# Design review: a minibinder for a krill RGS domain-containing protein

The target was an RGS domain-containing protein from Meganyctiphanes norvegica: MVSKEQRQKWKSSVSSLLNDPFGLQTFREFLEKRKDEAKVQVVLNCIDFYEECEHHKKLKTVEELSNSGKSIYSTYLEELADKEIPAIGESRNESRKVGEKLENQDLPKKDLETLFNGAQENVCQFISDGGTHQAFCRQLNVGNTSVCTLH

The starting design was a 78-residue minibinder: QFSPINVEFVIYSDKGEVLARLPLRAKTATDAIRQALEIKRKLMDLVEAHPEIMDQRIKAVEELRRIKKEADEVLAAQ

In silico complex, binder last:
Amino acid sequence: MVSKEQRQKWKSSVSSLLNDPFGLQTFREFLEKRKDEAKVQVVLNCIDFYEECEHHKKLKTVEELSNSGKSIYSTYLEELADKEIPAIGESRNESRKVGEKLENQDLPKKDLETLFNGAQENVCQFISDGGTHQAFCRQLNVGNTSVCTLH
Amino acid sequence: QFSPINVEFVIYSDKGEVLARLPLRAKTATDAIRQALEIKRKLMDLVEAHPEIMDQRIKAVEELRRIKKEADEVLAAQ
């Protein structure tokens, strides 16, 4: 069941939506129903990226963070990556910076933990600019979510 | 286990004339990745000069991603 307070939080920003695991999954399901739209797969890749970055931040050791960081980079940020997210303008510069940091073998643990923060902000801006969050918010205004009815 | 790649991306104008022929001829996974990146960059330059070919670029980039994925899988298995 989705409360009015939770719906208001999700509408306030893409960041607020994606930082809530239930919100992230609800938005993913909304997008999967609309796969015929040209931009939807890119947004789904962005959501997967965001979720993986949140898991990354919970890792405990430099070795785990380094391995996770390289995996996320090669999957989402590297040119022609399988699940490549948008990398135009500032997003390209951010992706390049992340790659350079991962090549630095002496990067402190704190810097590895925050490695993707800028890229996550760029993903939120991309989604906000692209219209899918607004479409999701319009569906929330209808007052019924599929979560409440799928049980 | 890498199978040699010999393909060509042909980009057409609105009139059906050839604007570019972009060959990818690779015998190793590493060389395939290098050439795929070069072709992507050439396609970006072409779209800047000829915005009408954007759909052709999108299709070509999808194939370049597939090629890179296969090459990456070969390199990971070594």
């Amino acid at each position: 069941m989705v409360s009015k307070e939770q719906r208001q939080k999700w509408k306030s920003s893409v960041s607020s939506l994606l930082n809530d695991p239930f919100g992230l999954q609800t938005f993913r399901e909304f997008l999967e129903k609309r796969k015929d739209e040209a931009k939807v797969q890119v947004v789904l890749n962005c959501i997967d990226f965001y979720e993986e970055c949140e898991h990354h931040k919970k890792l405990k050791t430099v070795e785990e963070l380094s391995n996770s960081g390289k995996s996320i980079y090669s999957t989402y940020l590297e040119e022609l990556a399988d699940k490549e997210i948008p990398a135009i303008g500032e997003s390209r510069n951010e992706s390049r910076k992340v790659g350079e940091k991962l090549e630095n073998q002496d990067l402190p643990k704190k810097d590895l933990e925050t490695l993707f923060n800028g890229a996550q902000e760029n993903v939120c801006q991309f989604i906000s600019d692209g219209g899918t969050h607004q479409a999701f918010c319009r569906q929330l205004n209808v007052g019924n979510t599929s979560v409440c009815t799928l049980h | 286990q890498f199978s040699p790649i010999n393909v060509e991306f042909v980009i057409y104008s609105d009139k059906g004339e050839v604007l570019a022929r972009l060959p990818l001829r690779a015998k190793t996974a590493t060389d395939a990745i290098r050439q795929a990146l070069e072709i992507k960059r050439k396609l970006m330059d072409l779209v800047e000069a000829h915005p009408e070919i954007m759909d052709q670029r999108i299709k070509a980039v999808e194939e370049l991603r597939r090629i890179k994925k296969e090459a990456d899988e070969v390199l990971a298995a070594q």

The site centred on an acidic target loop carrying Glu79, Leu80, Asp82 and Glu84, with Glu78 and the helical Arg92 nearby. The binder met it with Leu37 and Lys40 from helix 1 and Leu64, Arg65, Lys68 and Lys69 from helix 2. Most of these side chains gathered around target Leu80, and the basic ones formed salt bridges to the surrounding acids.

All structures and binding outcomes here were computed, not measured. Each variant was compared with its parent, the best design up to that point.

## 1. Arg65Ile

Arg65Ile left predicted binding about level with the parent. In helix 2, Arg65 had rested against target Leu80 and formed a salt bridge with Glu84. Isoleucine kept the Leu80 contact and added one with Asp82, but gave up the bridge, and binder Lys68 lost its own bridge to target Glu78. The new packing may have offset the lost charge pairs. The parent was retained.

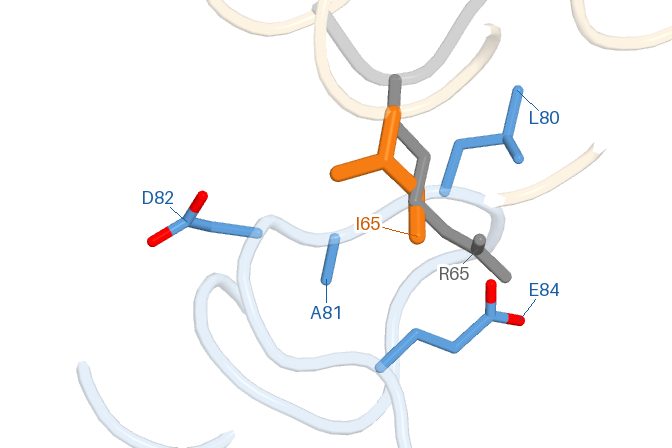
Arg65Ile beside target Leu80, Ala81, Asp82 and Glu84, with the old side chain in gray, the new one in orange and target residues in blue. Only one of the repeated predictions is pictured each time, with dashes for its possible hydrogen bonds; the discussion ignores those that don't recur across predictions.

## 2. Ala36Glu, Arg41Gln and Lys69Arg

The variant with Ala36Glu, Arg41Gln and Lys69Arg was predicted to perform far worse than the parent and was dropped. No reliable binding arrangement emerged. In helix 1, Ala36 had only grazed target Leu80, and Arg41 had grazed Glu79; in helix 2, Lys69 had paired with target Asp82. Adding an acid and removing a base beside an acidic loop plausibly hurt, though no substitution was tested separately.

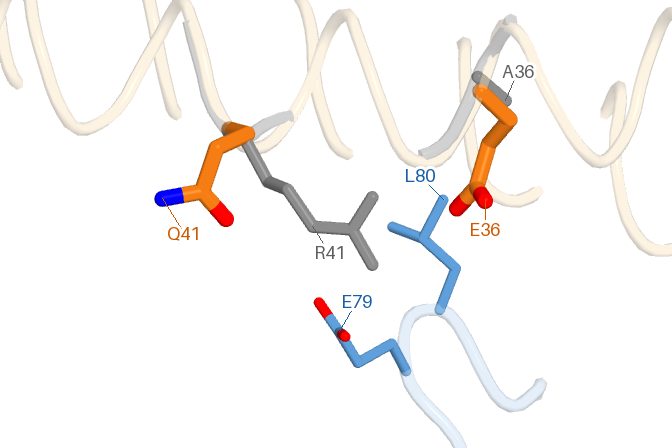
Arg41Gln and Ala36Glu near target Glu79 and Leu80, with the variant overlaid on the parent's pose.

## 3. Leu37Tyr

In a word, the prediction for Leu37Tyr was worse. Tyrosine lay against target Glu79 and Leu80, as leucine had from this helix 1 position. Binder Lys68 gained contact with Glu79 and Lys40 no longer sat close to the like-charged target Arg92, but Lys69 lost its salt bridge to Asp82. The larger ring may have shifted the binder without finding a new partner. Leucine stayed.

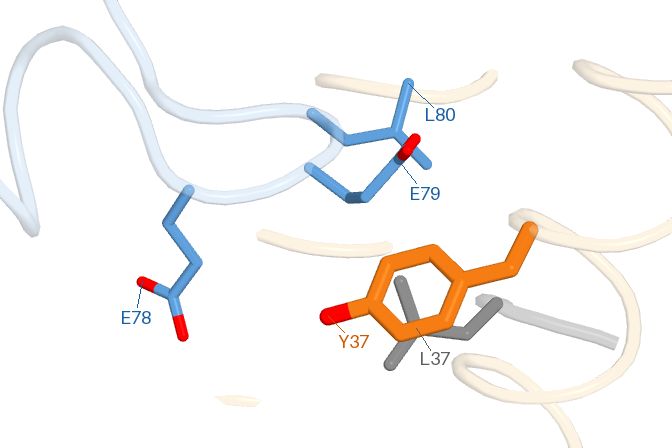
Leu37Tyr beside target Glu78, Glu79 and Leu80.

## 4. Lys68Val

With Lys68Val, the target was expected to be held far more weakly. The helix 2 lysine had bridged to target Glu78 and leaned on Leu80, whereas the valine variant could not be placed with confidence. Variant 1 had lost that bridge without a net cost, so charge was probably not the whole explanation. Valine is also short and a poorer helix former. Lysine stayed.

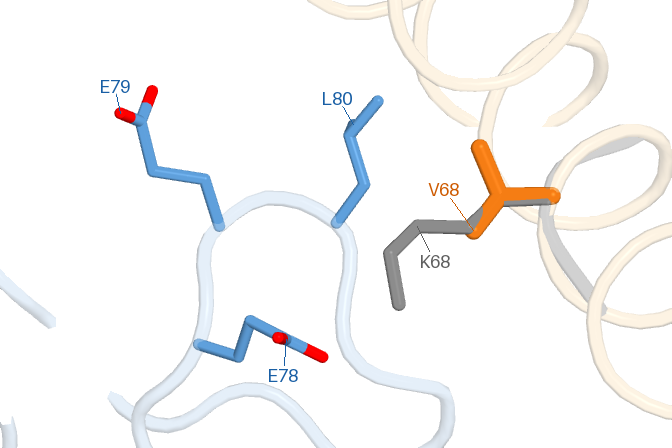
Lys68Val near target Glu78, Glu79 and Leu80, with the variant overlaid on the parent's pose.

## 5. Arg65Met

The binder bearing Arg65Met was modelled as engaging the target far less tightly than the parent, and its docking was uncertain. Methionine could not reproduce arginine's salt bridge to target Glu84, but neither could the tolerated isoleucine. Perhaps a flexible, uncharged chain offered neither the charge pair nor a compact fit beside Leu80; the contacts did not settle this. It was not kept.

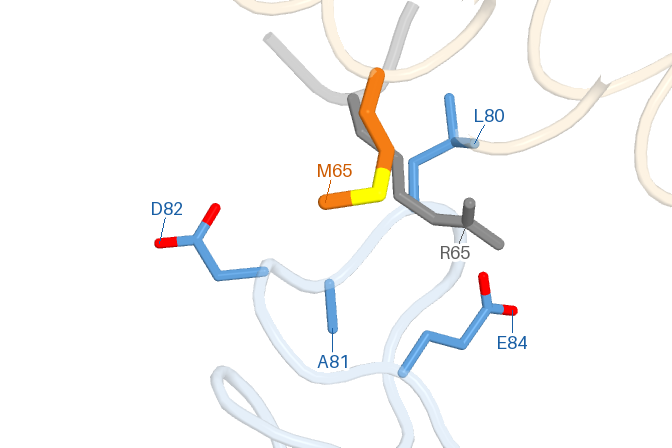
Arg65Met beside target Leu80, Ala81, Asp82 and Glu84.

## 6. Lys40Pro, Arg41Phe and Leu64Asp

Lys40Pro, Arg41Phe and Leu64Asp together sent predicted binding sharply down, leaving no dependable model of the complex. Lys40 had bridged to target Glu79 and Glu84, Arg41 had skimmed Glu79, and both Lys40 and Leu64 had touched target Leu80. Proline could have disrupted helix 1, phenylalanine removed a positive charge, and aspartate put an acid where helix 2 met a hydrophobic side chain. Any of these might have contributed, and none was kept.

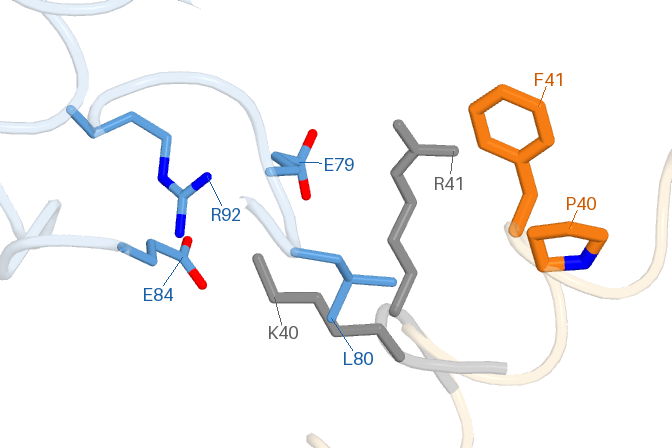
Arg41Phe and Lys40Pro near target Glu79, Leu80, Glu84 and Arg92, with the variant overlaid on the parent's pose.

## 7. Lys40Arg, Met44Ser and Arg65Ile

The variant with Lys40Arg, Met44Ser and Arg65Ile was predicted to perform far better and became the parent. Arg40 kept lysine's bridges to target Glu79 and Glu84 and added packing against Glu79. In helix 1, Met44 had brushed target Arg92, while Ser44 lightly touched Ala87 and Ile88 as well. Ile65 again met Leu80 and Asp82, and the bridge from binder Lys68 to Glu78 again disappeared.

The interface also spread along helix 1. Binder Asp45 paired with target Arg92, Val47 met Ile88, and Glu48 hydrogen-bonded to the Gly89 backbone. A smaller residue at 44 may have let the helix approach, but the gain could be assigned only to the combination.

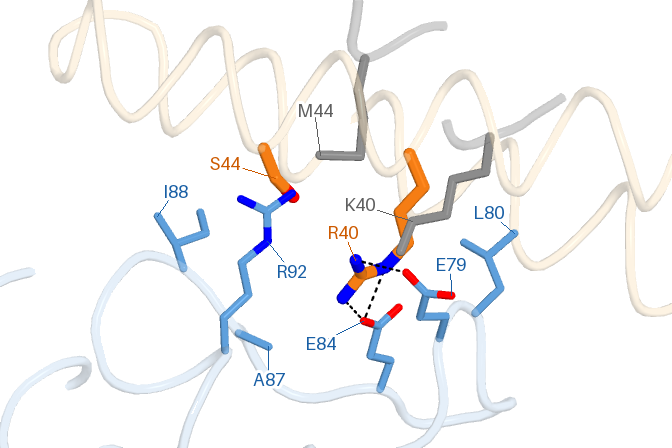
Lys40Arg and Met44Ser among target Glu79, Leu80, Glu84, Ala87, Ile88 and Arg92.

## 8. Ile65Arg

The computed verdict on Ile65Arg was worse, so isoleucine stayed. Arginine kept the contact with target Asp82, restored the Glu84 bridge and hydrogen-bonded to the Ala81 backbone, but lost isoleucine's contact with Leu80. Binder Ser44 also gained a hydrogen bond to the target Ala87 backbone, and Glu48 reached Ile88. Covering Leu80 seemed to matter more than these additions. That would fit the tie in variant 1, where both residues had touched it, although methionine showed that hydrophobicity alone was insufficient.

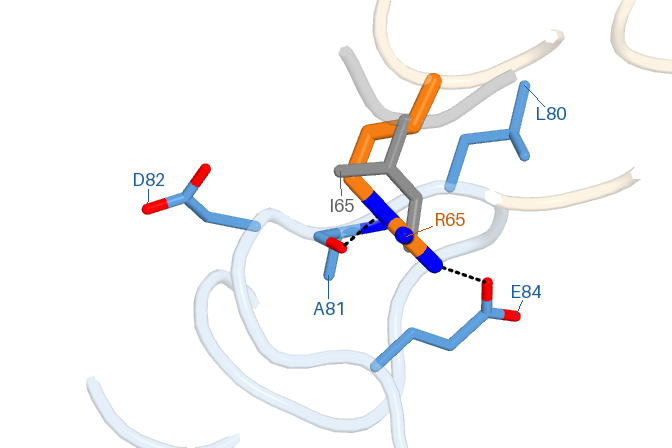
Ile65Arg beside target Leu80, Ala81, Asp82 and Glu84.

## 9. Val47Phe, Ile65Trp and Lys68Met

With Val47Phe, Ile65Trp and Lys68Met, the predicted hold on the target was weaker. The binder adopted a different pose, in which position 47 moved from target Ile88 to Leu80. Trp65 left Leu80 and Asp82 for Val42, Glu84, Ile85, Pro86 and Ile88, hydrogen-bonding to Glu84, while Met68 left Leu80 for Val42 and Phe126. The added bulk may not have fitted the original arrangement, though no single cause was isolated. The parent stood.

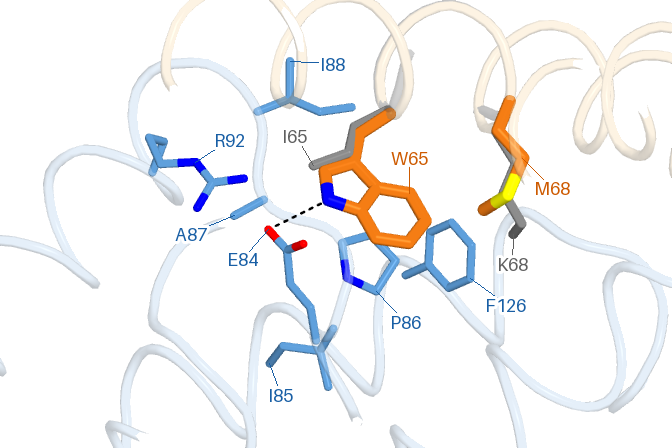
Ile65Trp and Lys68Met with target Glu84, Ile85, Pro86, Ala87, Ile88, Arg92 and Phe126, with the parent overlaid on the new pose.

## 10. Ser44Lys, Asp45His and Glu48Gln

The binder bearing Ser44Lys, Asp45His and Glu48Gln was predicted to engage the target far less tightly, and no convincing complex was found. Asp45 and Glu48 had both paired with target Arg92, and Glu48 had also bonded to the Gly89 backbone. The substitutions removed both acids and replaced the small serine near Arg92 with a long, positive side chain. Together they probably turned attraction into repulsion. The set was discarded.

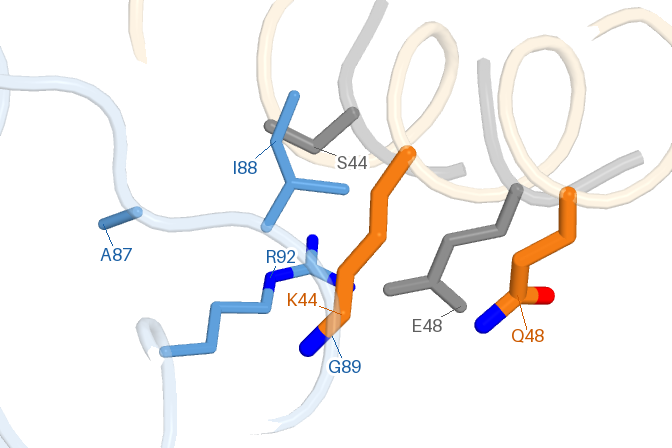
Ser44Lys and Glu48Gln near target Ala87, Ile88, Gly89 and Arg92, with the variant overlaid on the parent's pose.

## 11. Arg57Tyr

Arg57Tyr moved predicted binding up and was carried forward. Both residues lay against target Ile88 from helix 2, but an aromatic ring plausibly covered that hydrophobic side chain better than a flexible, charged one. Binder Ser44 settled against target Arg92, and Glu48 against Gly89. The gain came even though binder Arg40 lost its packing and salt bridge with Glu79.

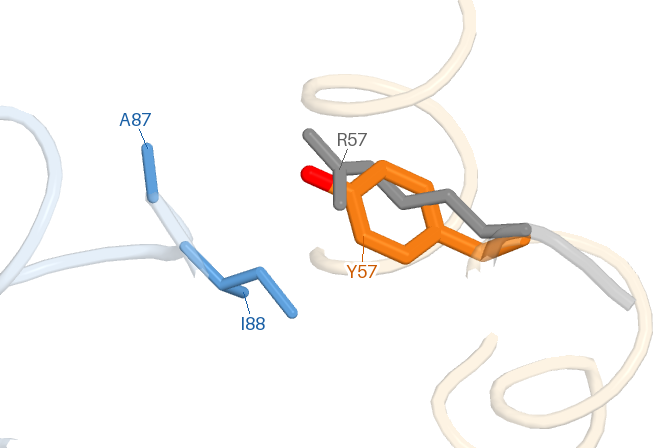
Arg57Tyr beside target Ala87 and Ile88.

## 12. Val47Ala

The Val47Ala form was predicted to perform better than the parent and replaced it. Alanine still touched target Ile88 despite its smaller size. Binder Ser44 gained a hydrogen bond to the Ala87 backbone, Arg40 regained contact with Glu79, and Asp55 met target Lys39. Trimming the side chain may have allowed closer seating, and alanine's preference for helices may also have steadied helix 1.

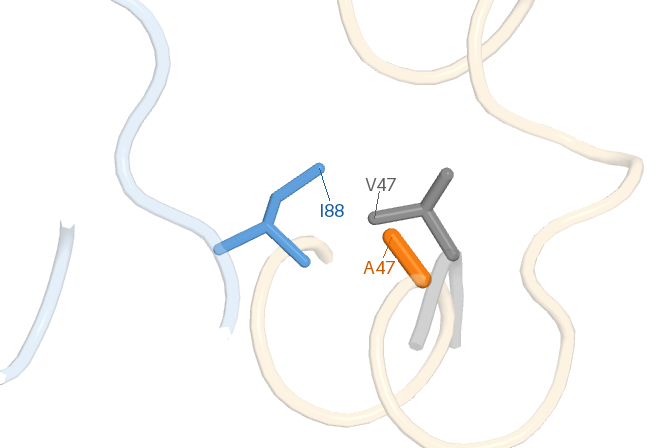
Val47Ala beside target Ile88.

## 13. Glu62Lys

In a word, Glu62Lys was predicted to be neutral. The helix 2 glutamate had only skirted target Gln41 and Val42, and lysine made no lasting contact. Binder Ile58 gained contact with target Ala38, while Asp55 lost its packing against Lys39. Tolerance of a charge reversal suggested that this position lay outside the working interface. The parent was retained.

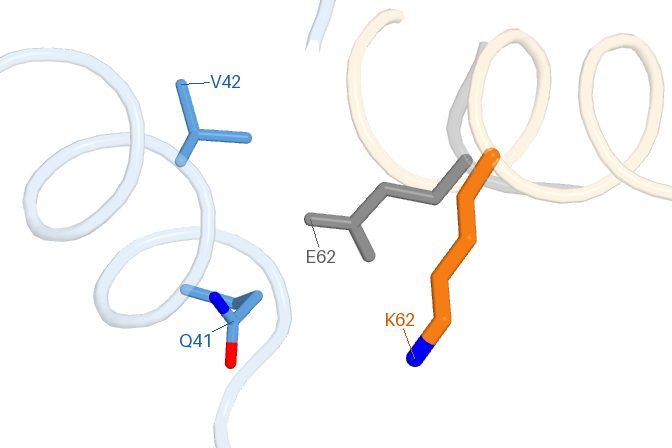
Glu62Lys near target Gln41 and Val42.

## 14. Arg40Lys

With Arg40Lys, the target was expected to be held about as tightly as before. Lysine kept the contact with target Leu80 and the bridge to Glu84. It gave up packing against Glu79 but also avoided the like charge of Arg92. Elsewhere, binder Tyr57 lost the hydrogen bond it had made to the target Ala87 backbone in the parent. Either long, basic residue appeared adequate, and arginine stayed.

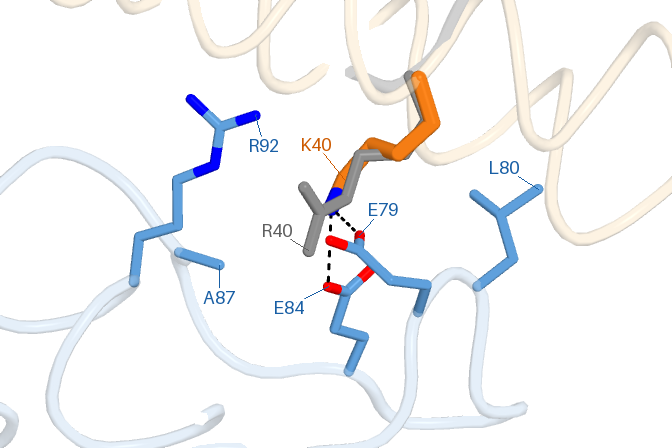
Arg40Lys among target Glu79, Leu80, Glu84, Ala87 and Arg92.

## 15. Lys69Leu

The binder bearing Lys69Leu was modelled as engaging the target about as tightly as the parent. Leucine replaced the salt bridge to target Asp82 with simple packing against the same residue. A charge pair at the edge of an interface is often worth little because water competes for both partners, which may have applied here. Lysine stayed.

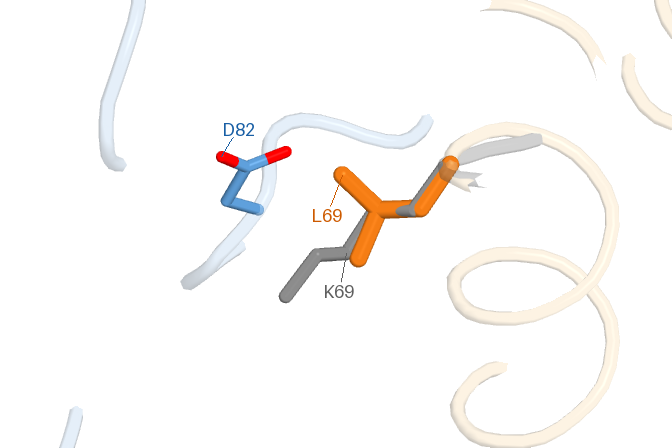
Lys69Leu beside target Asp82.

## 16. Glu48Lys, Asp55Gly and Ile65Thr

Glu48Lys, Asp55Gly and Ile65Thr together brought predicted binding down. Lys48 still touched target Gly89 but lost the backbone hydrogen bond, the Ile88 contact and the Arg92 bridge. Gly55 gave up the bridge to target Lys39, and Thr65 kept Asp82 but not Leu80. Binder Arg40 recovered its Glu79 bridge, while Arg41 lost packing against Glu79 and Ile58 against Phe126. Each substitution removed something plausibly useful, so the cost could not be apportioned. None was kept.

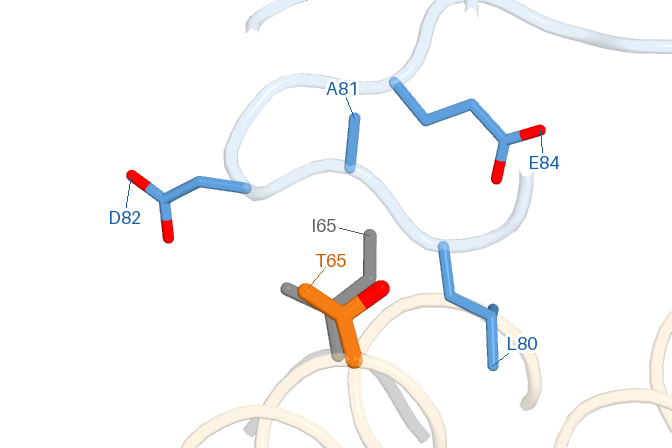
Ile65Thr beside target Leu80, Ala81, Asp82 and Glu84.

## 17. Tyr57Phe

The Tyr57Phe form was predicted to perform far worse than the parent, with no trustworthy placement on the target. Tyrosine had covered target Ile88 and hydrogen-bonded to the Ala87 backbone. Phenylalanine lacks only the hydroxyl, suggesting that a polar tip, which arginine also had, suited this spot. Variant 14 had lost the same bond without a net cost, however, so the bond alone did not explain the size of the drop. Tyrosine stayed.

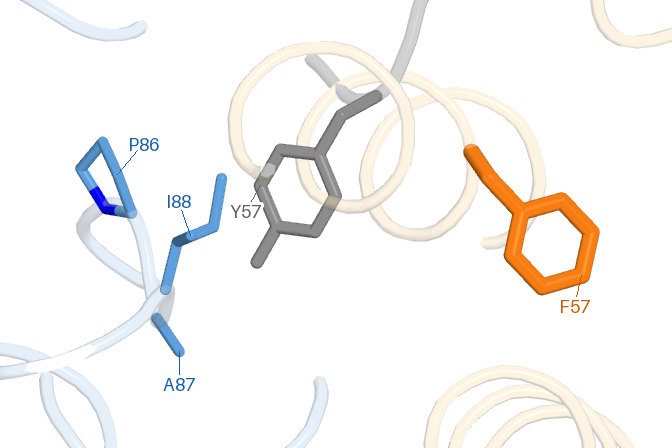
Tyr57Phe near target Pro86, Ala87 and Ile88, with the variant overlaid on the parent's pose.

## The final design

The best design overall was variant 12: QFSPINVEFVIYSDKGEVLARLPLRAKTATDAIRQALEIRRKLSDLAEAHPEIMDQYIKAVEELIRIKKEADEVLAAQ

It carried Lys40Arg, Met44Ser, Val47Ala, Arg57Tyr and Arg65Ile. Its predicted binding was far better than that of the starting design, and its interface was modelled with confidence.

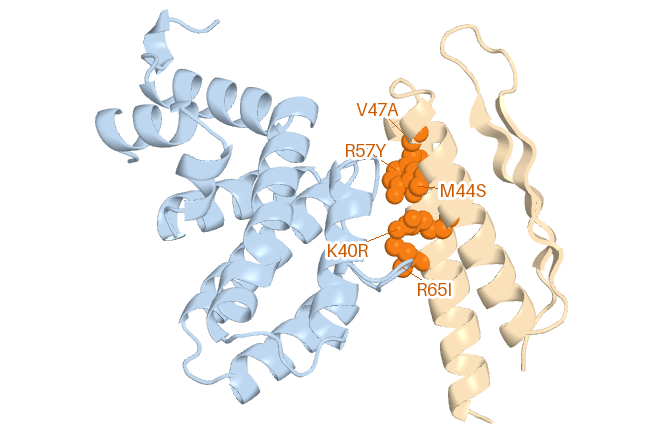
The final complex, with the target in pale blue, the binder in pale orange and side chains that differ from the start as orange spheres.

## What this target wants from a binder

The predictions favored enclosing the hydrophobic residues Leu80 and Ile88 of the target loop. Around Leu80, they favored binder Leu37, Leu64, Ile65 and Lys68, with arginine or lysine at 40 reaching target Glu84. Around Ile88, they favored a small alanine at 47 and tyrosine at 57, alongside Met54. Serine at 44 fitted against the target Ala87 backbone, although it was never tested alone.

The favored design also matched the charges around these contacts, with binder Arg41 facing target Glu79, Asp45 and Glu48 facing Arg92, and Asp55 facing Lys39. Support for these pairs came only from the modelled contacts and combined substitutions. Binder Ile58, also unvaried, extended the interface to target Val42 and Phe126. Positions 62 and 69 appeared to offer the most freedom.

The predictions argued against Tyr37, Phe57, Met65 and Val68, and against arginine at 65 in the expanded interface. They also disfavored combinations that crowded positions 47 and 65, made the surface facing the acidic loop more negative, or stripped the acids facing target Arg92.